# Mutations in a helical minibinder against a Knr4/Smi1-like protein

The target was a Knr4/Smi1-like domain-containing protein from an Acidobacteriota bacterium, and the sequence used may represent one domain of it. Its binding site combined a helical stretch bearing aromatic and acidic residues with nearby strands, a glycine-rich loop and a hydrophobic loop.

Target sequence: MTANTRNFQPNASASRQALASLRAGLPKRLPERYMAFLGRANGGEGFIGERYVRLWRAEELIEVNRGYNVTEFSPNLFLIGTDGGGEAYAFDVSANDPTVFEVPFIGMPSDARAIADSFDSFVAALNIQTEQGQ

Starting binder sequence: MTAKEVRKKIIALIEQYEFYLKERFEHPGGTTPETLRKTFKRFVSELKKLLEELEKAEKEEGQ

Backbone model:
Amino acid sequence: MTANTRNFQPNASASRQALASLRAGLPKRLPERYMAFLGRANGGEGFIGERYVRLWRAEELIEVNRGYNVTEFSPNLFLIGTDGGGEAYAFDVSANDPTVFEVPFIGMPSDARAIADSFDSFVAALNIQTEQGQ
Amino acid sequence: MTAKEVRKKIIALIEQYEFYLKERFEHPGGTTPETLRKTFKRFVSELKKLLEELEKAEKEEGQ
Repeated sequence: MTANTRNFQPNASASRQALASLRAGLPKRLPERYMAFLGRANGGEGFIGERYVRLWRAEELIEVNRGYNVTEFSPNLFLIGTDGGGEAYAFDVSANDPTVFEVPFIGMPSDARAIADSFDSFVAALNIQTEQGQ
Repeated sequence: MTAKEVRKKIIALIEQYEFYLKERFEHPGGTTPETLRKTFKRFVSELKKLLEELEKAEKEEGQ
């Protein structure tokens, strides 16, 4: 019997209006896999192993990305969450199922570190329990 | 990279630091240590001094 380390607490699904507002407020399309995720869970909070992960709600994304001036430092980078410290979780919007990176909030995209090879694998690491009780 | 582009990036970096400092105070789930907060405020102060000198130099050169 293997103990499961599922720690992610998803928020309720993003509303259709929140997703429409997010889409309308950005100059570039977000990856389809990420938009699908928001339709199932509007962010949340938890862990991948020892790594703290907080993913922002759809309603927060534009303000945070604008506030950090993301496009000034990396035009295709999009921030989706935080490790609770100095690092953000992010991806390149040009891919449909992008690699997820850990990047510093200050001085991005320096020292970017891939933490999942695709957004689907990142989500699987968060929601390791979705297959278990169902 | 031109002097104007460099100035724009310095401004963007200052804004990035200021947003980080604001977010940490308004969303305390990821508390930033006080010493780090003070260090970042000092960095912002020094960047603003350099920005002022750059703008002054640009005006004197007829930019």

The 63-residue binder engaged the target through two helices joined by a loop. Each variant introduced two mutations into the incumbent, the best binder up to that point. All structures and changes in binding were computed predictions rather than measurements.

## 1. Positions 9 and 20

With histidine in place of Lys9 and isoleucine in place of Tyr20, the variant scored below the starting design. Lys9 had formed a salt bridge with target Glu72, while Tyr20 had lain against target Tyr68, Phe105 and Ile106 and hydrogen-bonded to the Gly85 backbone. The variant could not be placed reliably, perhaps because histidine is mostly uncharged and isoleucine lacks an aromatic ring.

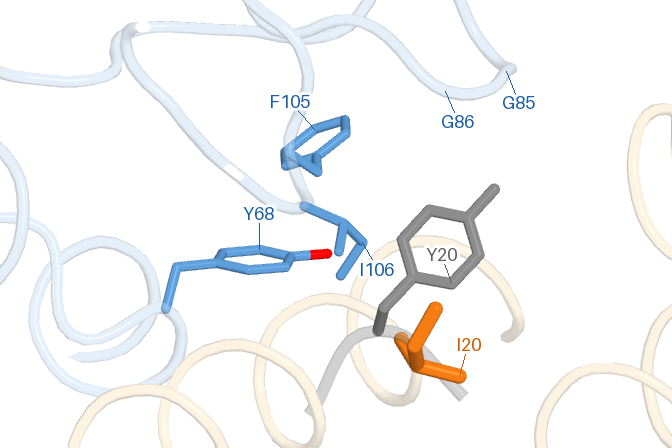
Isoleucine (orange) in place of Tyr20 (gray), overlaid on the earlier pose, with target Tyr68, Gly85, Phe105 and Ile106 (blue). These views use one predicted model apiece and draw its polar contacts as dashes; the description keeps to bonds found in a majority of the models.

## 2. Positions 13 and 19

Valine in place of Leu13 and aspartate in place of Phe19 scored far above the starting design, and both were carried forward. Val13 still touched target Phe73. Asp19 gave up the ring's contact with target Val64 but stayed against Gly67 and Tyr68, hydrogen-bonding to the latter through its own backbone. Binder Arg24 and His27 newly engaged target Gly84 and Arg54, respectively, so the benefit may have been indirect.

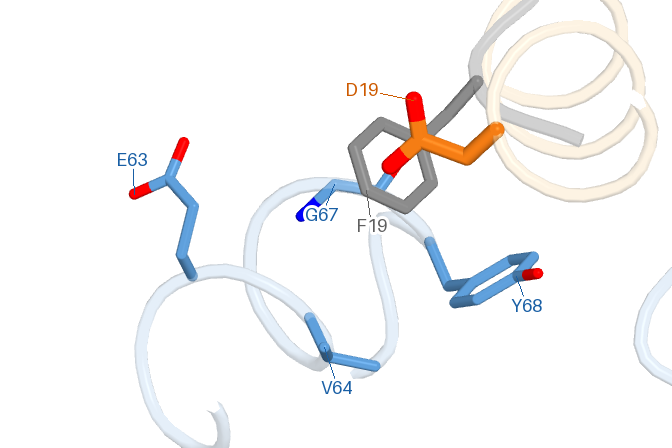
Aspartate in place of Phe19, with target Val64, Gly67 and Tyr68.

## 3. Positions 24 and 43

A variant with methionine in place of Arg24 and leucine in place of Phe43 scored far below the incumbent. Met24 only grazed target Gly84, where arginine had packed, and Leu43 lost the ring's contact with target Ile106. The binder shifted, and its Ala12 left target Asn69. A new salt bridge from binder Lys38 to target Asp83 evidently did not compensate.

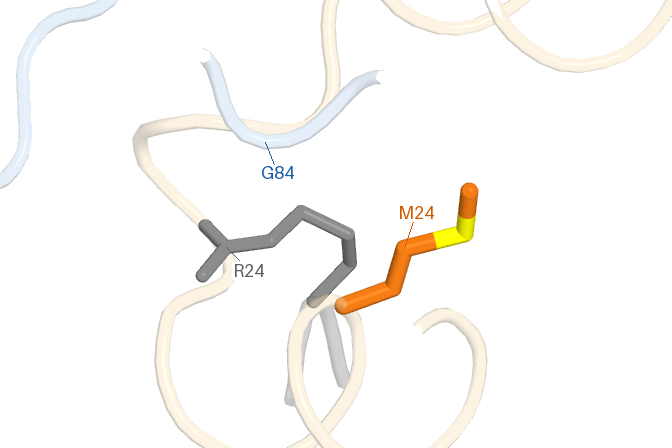
Methionine in place of Arg24 near target Gly84, with the old binder overlaid on the new pose.

## 4. Positions 29 and 43

Serine in place of Gly29, combined with leucine in place of Phe43, scored far below the incumbent. No dependable complex emerged. Gly29, in the binder's loop, had only brushed target Tyr52 and Gly84. Suspicion fell on the mutation shared with variant 3, which removed the ring from target Ile106, although it was never tested alone.

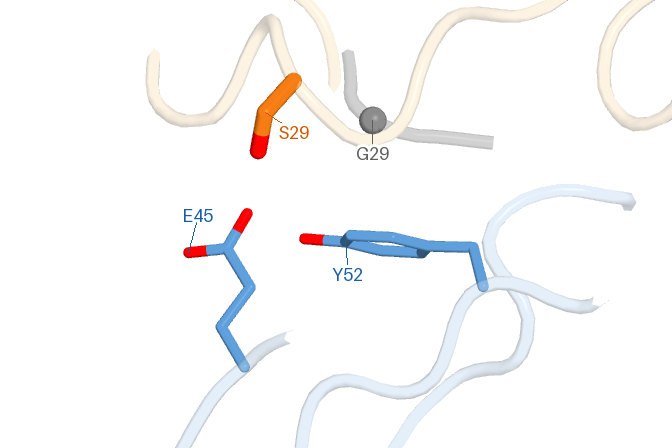
Serine in place of Gly29, with target Glu45 and Tyr52.

## 5. Positions 8 and 43

Given arginine in place of Lys8 and glutamine in place of Phe43, the binder scored far below the incumbent. Its placement became uncertain. Arginine retains the charge that Lys8 had paired with target Glu72, so the likelier cause was a polar amide replacing the ring beside the target's hydrophobic Ile106.

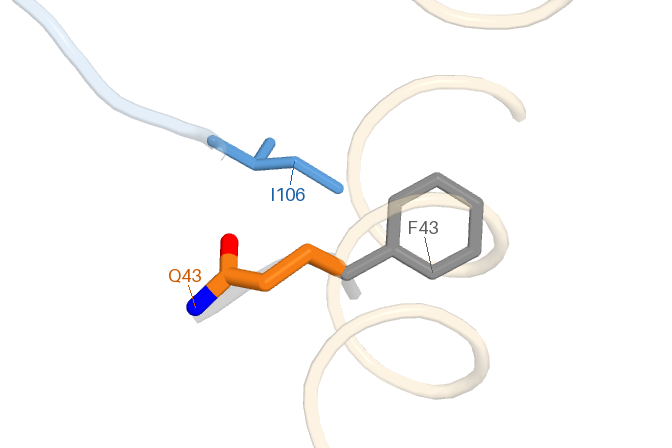
Glutamine in place of Phe43, with target Ile106.

## 6. Positions 27 and 42

Tyrosine in place of His27 and histidine in place of Arg42 together scored far below the incumbent. His27 had hydrogen-bonded to target Arg54. Arg42 had stretched across target Pro104 and Ile106, bonding to the latter's backbone and forming a salt bridge with Asp111. Histidine probably lacked the reach and charge for that role, but no reliable model was obtained.

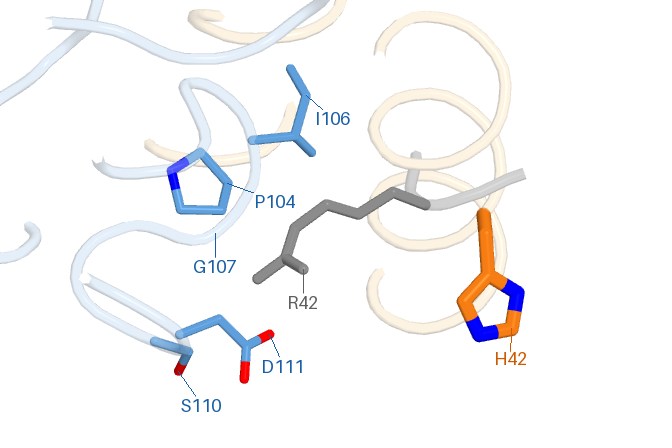
Histidine in place of Arg42, overlaid on the earlier pose, with target Pro104, Ile106 and Asp111.

## 7. Positions 23 and 43

With valine in place of both Glu23 and Phe43, the variant scored far below the incumbent. It had no clear binding position. Valine's side chain cannot reproduce the hydrogen bond from Glu23 to target Trp56 and offers less reach toward target Ile106. Its branching may also have destabilized the helices.

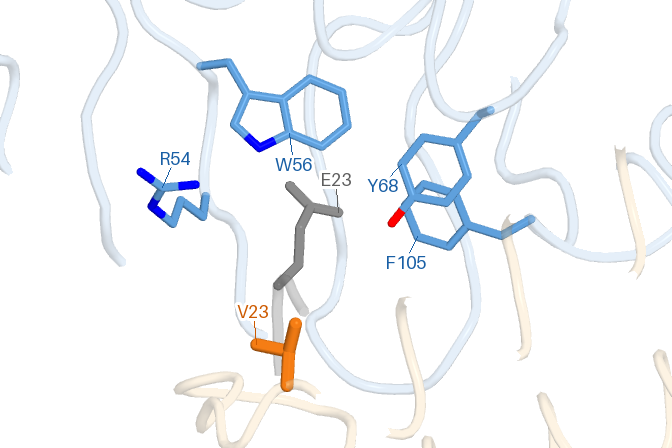
Valine in place of Glu23, overlaid on the earlier pose, with target Arg54, Trp56 and Tyr68.

## 8. Positions 17 and 46

The pairing of proline in place of Tyr17 and valine in place of Glu46 scored far below the incumbent. Pro17 still touched target Ile106, while Val46 kept target Gly107 but lost Ile106. These modest changes hardly explained the drop. Proline, which cannot donate a backbone hydrogen bond, may have strained the first helix.

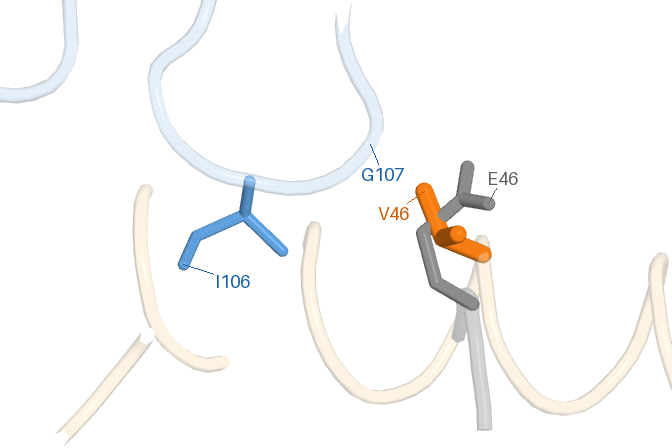
Valine in place of Glu46, with target Ile106 and Gly107.

## 9. Positions 9 and 46

Leucine in place of Lys9, with alanine in place of Glu46, scored far below the incumbent. Lys9 had rested on target Phe73, and Glu46 on target Ile106 and Gly107. The new complex was too uncertain to show which change mattered. Removing a positive charge near the target's acidic Glu72, as in variant 1, was one possible cause.

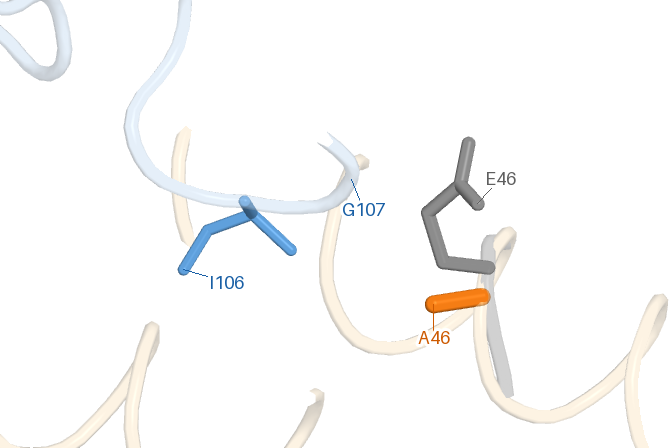
Alanine in place of Glu46, overlaid on the earlier pose, with target Ile106 and Gly107.

## 10. Positions 16 and 20

Carrying arginine in place of Gln16 and glutamate in place of Tyr20, this variant scored far below the incumbent. Gln16 had hydrogen-bonded to the backbones of target Tyr68, Phe105 and Gly107, and Tyr20 had contacted target Tyr68 and Gly86. No convincing arrangement was found, plausibly because two charges suited this largely nonpolar patch poorly.

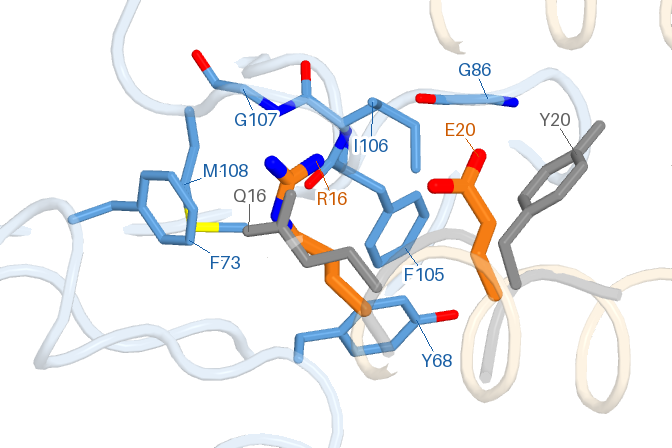
Arginine in place of Gln16 and glutamate in place of Tyr20, overlaid on the earlier pose, with target Tyr68, Phe105 and Gly107.

## 11. Positions 23 and 27

Glutamine in place of Glu23 and asparagine in place of His27 scored far below the incumbent. Gln23 remained against target Tyr68 but lost the hydrogen bond to Trp56, and Asn27 no longer engaged target Arg54. Polarity alone seemed insufficient, suggesting that glutamate's charge, histidine's reach or both mattered.

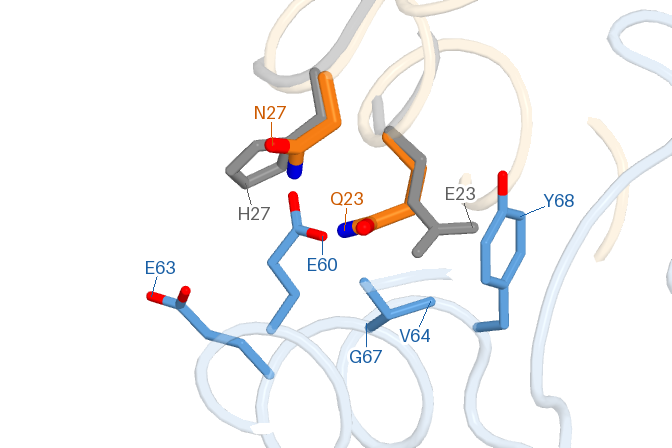
Glutamine in place of Glu23 and asparagine in place of His27, with target Glu60, Val64 and Tyr68 and the old binder overlaid on the new pose.

## 12. Positions 19 and 46

With phenylalanine in place of Asp19 and alanine in place of Glu46, the variant scored above the incumbent and replaced it. The restored ring regained target Val64 alongside Gly67 and Tyr68, a surface that presumably suited it better than a carboxylate. Ala46 lost contact with target Ile106 and Gly107, and binder Arg42 switched its salt bridge from target Asp111 to Glu87. Alanine's acceptability here cast further suspicion on Leu9 in variant 9.

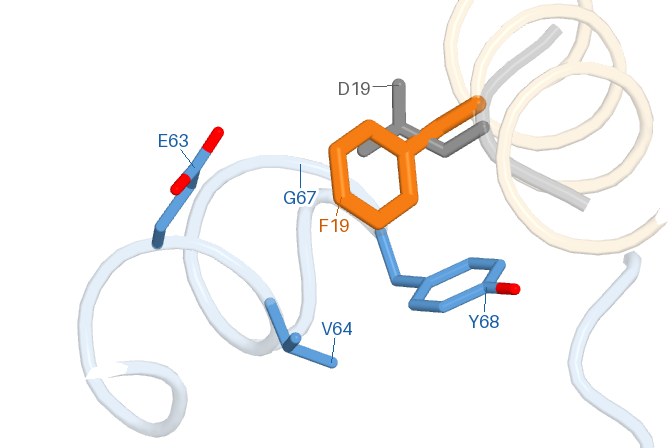
Phenylalanine in place of Asp19, with target Val64, Gly67 and Tyr68.

## 13. Positions 35 and 39

Serine in place of both Thr35 and Thr39 scored about level with the incumbent and was not retained. Ser35 still met target Gly85, and position 39 remained marginal near target Gly86 and Ile106, so the threonine methyl groups appeared dispensable. Some contacts elsewhere, including binder Phe43 with target Ile106, lapsed without evident cost.

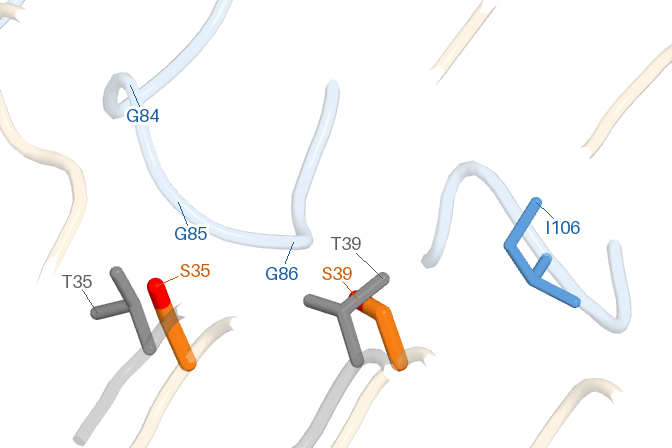
Serine in place of Thr35 and Thr39, with target Gly84, Gly85, Gly86 and Ile106.

## 14. Positions 12 and 20

A variant with leucine in place of Ala12 and phenylalanine in place of Tyr20 scored roughly on a par with the incumbent, which stayed. Leu12 kept alanine's contacts with target Asn69, Glu72 and Phe73. Phe20 lost the hydrogen bond to target Gly85 but still packed against it, Tyr68 and Phe105, suggesting that the ring mattered more than the hydroxyl.

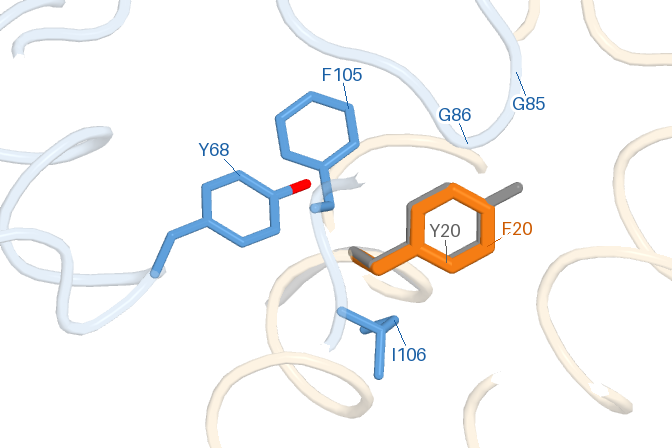
Phenylalanine in place of Tyr20, with target Tyr68, Gly85 and Phe105.

## 15. Positions 24 and 30

With methionine in place of both Arg24 and Gly30, the binder scored far below the incumbent. Met24 lost arginine's packing and hydrogen bond at the target's Gly84 backbone. Met30 settled against target Tyr52, whereas glycine had skimmed both that residue and the glycine-rich loop. The missing hydrogen-bond donor or a less flexible binder loop could have been responsible.

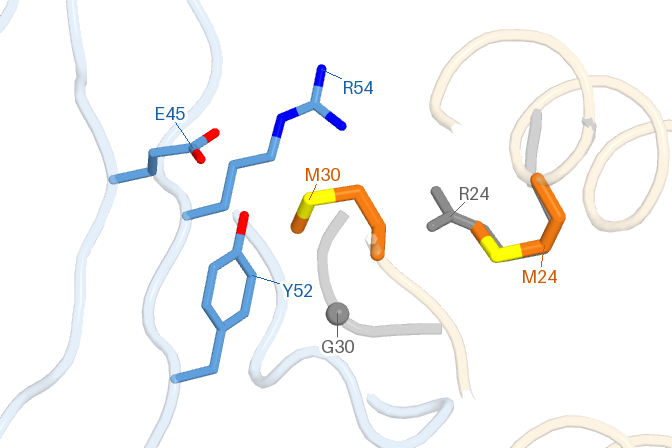
Methionine in place of Gly30 and Arg24, with target Glu45, Tyr52 and Arg54 and the old binder overlaid on the new pose.

## 16. Positions 12 and 16

Serine in place of Ala12 and methionine in place of Gln16 scored below the incumbent. Ser12 gained a hydrogen bond to target Glu72, which lost its salt bridge with binder Lys8. Met16 preserved packing against target Tyr68, Phe73 and Ile106 but lacked glutamine's hydrogen bonds to the target backbone, a likely part of the cost.

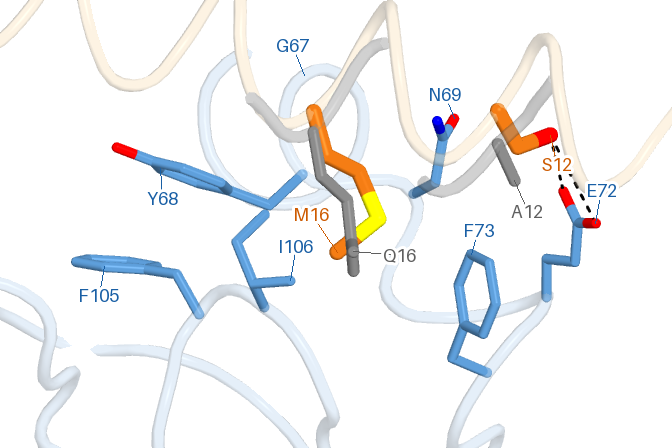
Methionine in place of Gln16 and serine in place of Ala12, with target Tyr68, Glu72, Phe73 and Ile106.

## 17. Positions 30 and 43

The combination of glutamine in place of Gly30 and tyrosine in place of Phe43 scored far below the incumbent. Its binding geometry was unresolved. A side chain at position 30 may have crowded target Tyr52 and Gly84, or the added hydroxyl may have disturbed the ring's packing near target Ile106.

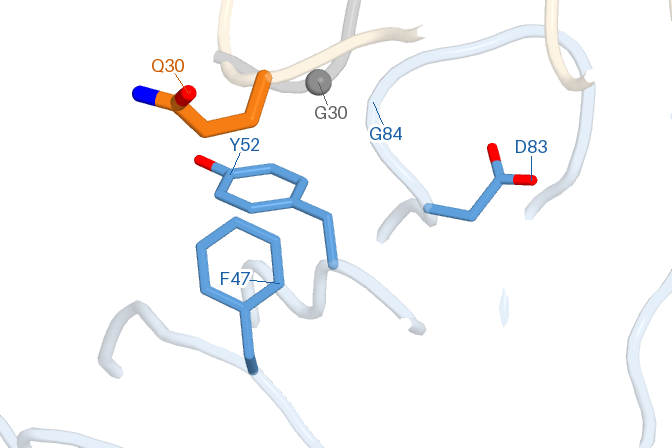
Glutamine in place of Gly30, with target Phe47, Tyr52, Asp83 and Gly84.

## The resulting design and the target's preferences

Variant 12 was the best overall and scored far above the start, with a confidently predicted interface. Because Phe19 was restored, its only net mutations were valine in place of Leu13 and alanine in place of Glu46, neither of which was tested alone.

Final binder sequence: MTAKEVRKKIIAVIEQYEFYLKERFEHPGGTTPETLRKTFKRFVSALKKLLEELEKAEKEEGQ

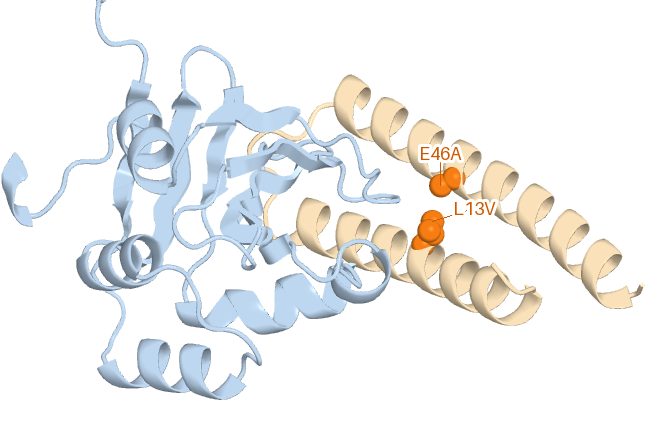
The final complex, with the target pale blue, the binder pale orange and side chains that differ from the start as orange spheres.

Although paired mutations left individual roles inferred, the predictions favored a first helix with glutamine at 16 to bond to the target backbone, and aromatic rings at 19 and 20 around target Tyr68. They also favored valine at 13 beside target Phe73, and lysines at 8 and 9 near target Glu72. Further along, they preferred glutamate at 23, arginine at 24 for target Gly84, histidine at 27 for target Arg54, and glycines in the binder's loop. On the second helix, they favored arginine at 42 and phenylalanine at 43 around target Ile106.

Leucine at 12, phenylalanine at 20, serines at 35 and 39, and alanine at 46 were tolerated. The predictions argued against new charges at 16 and 20, proline within the first helix, bulk at 30, and every tested replacement of binder Phe43.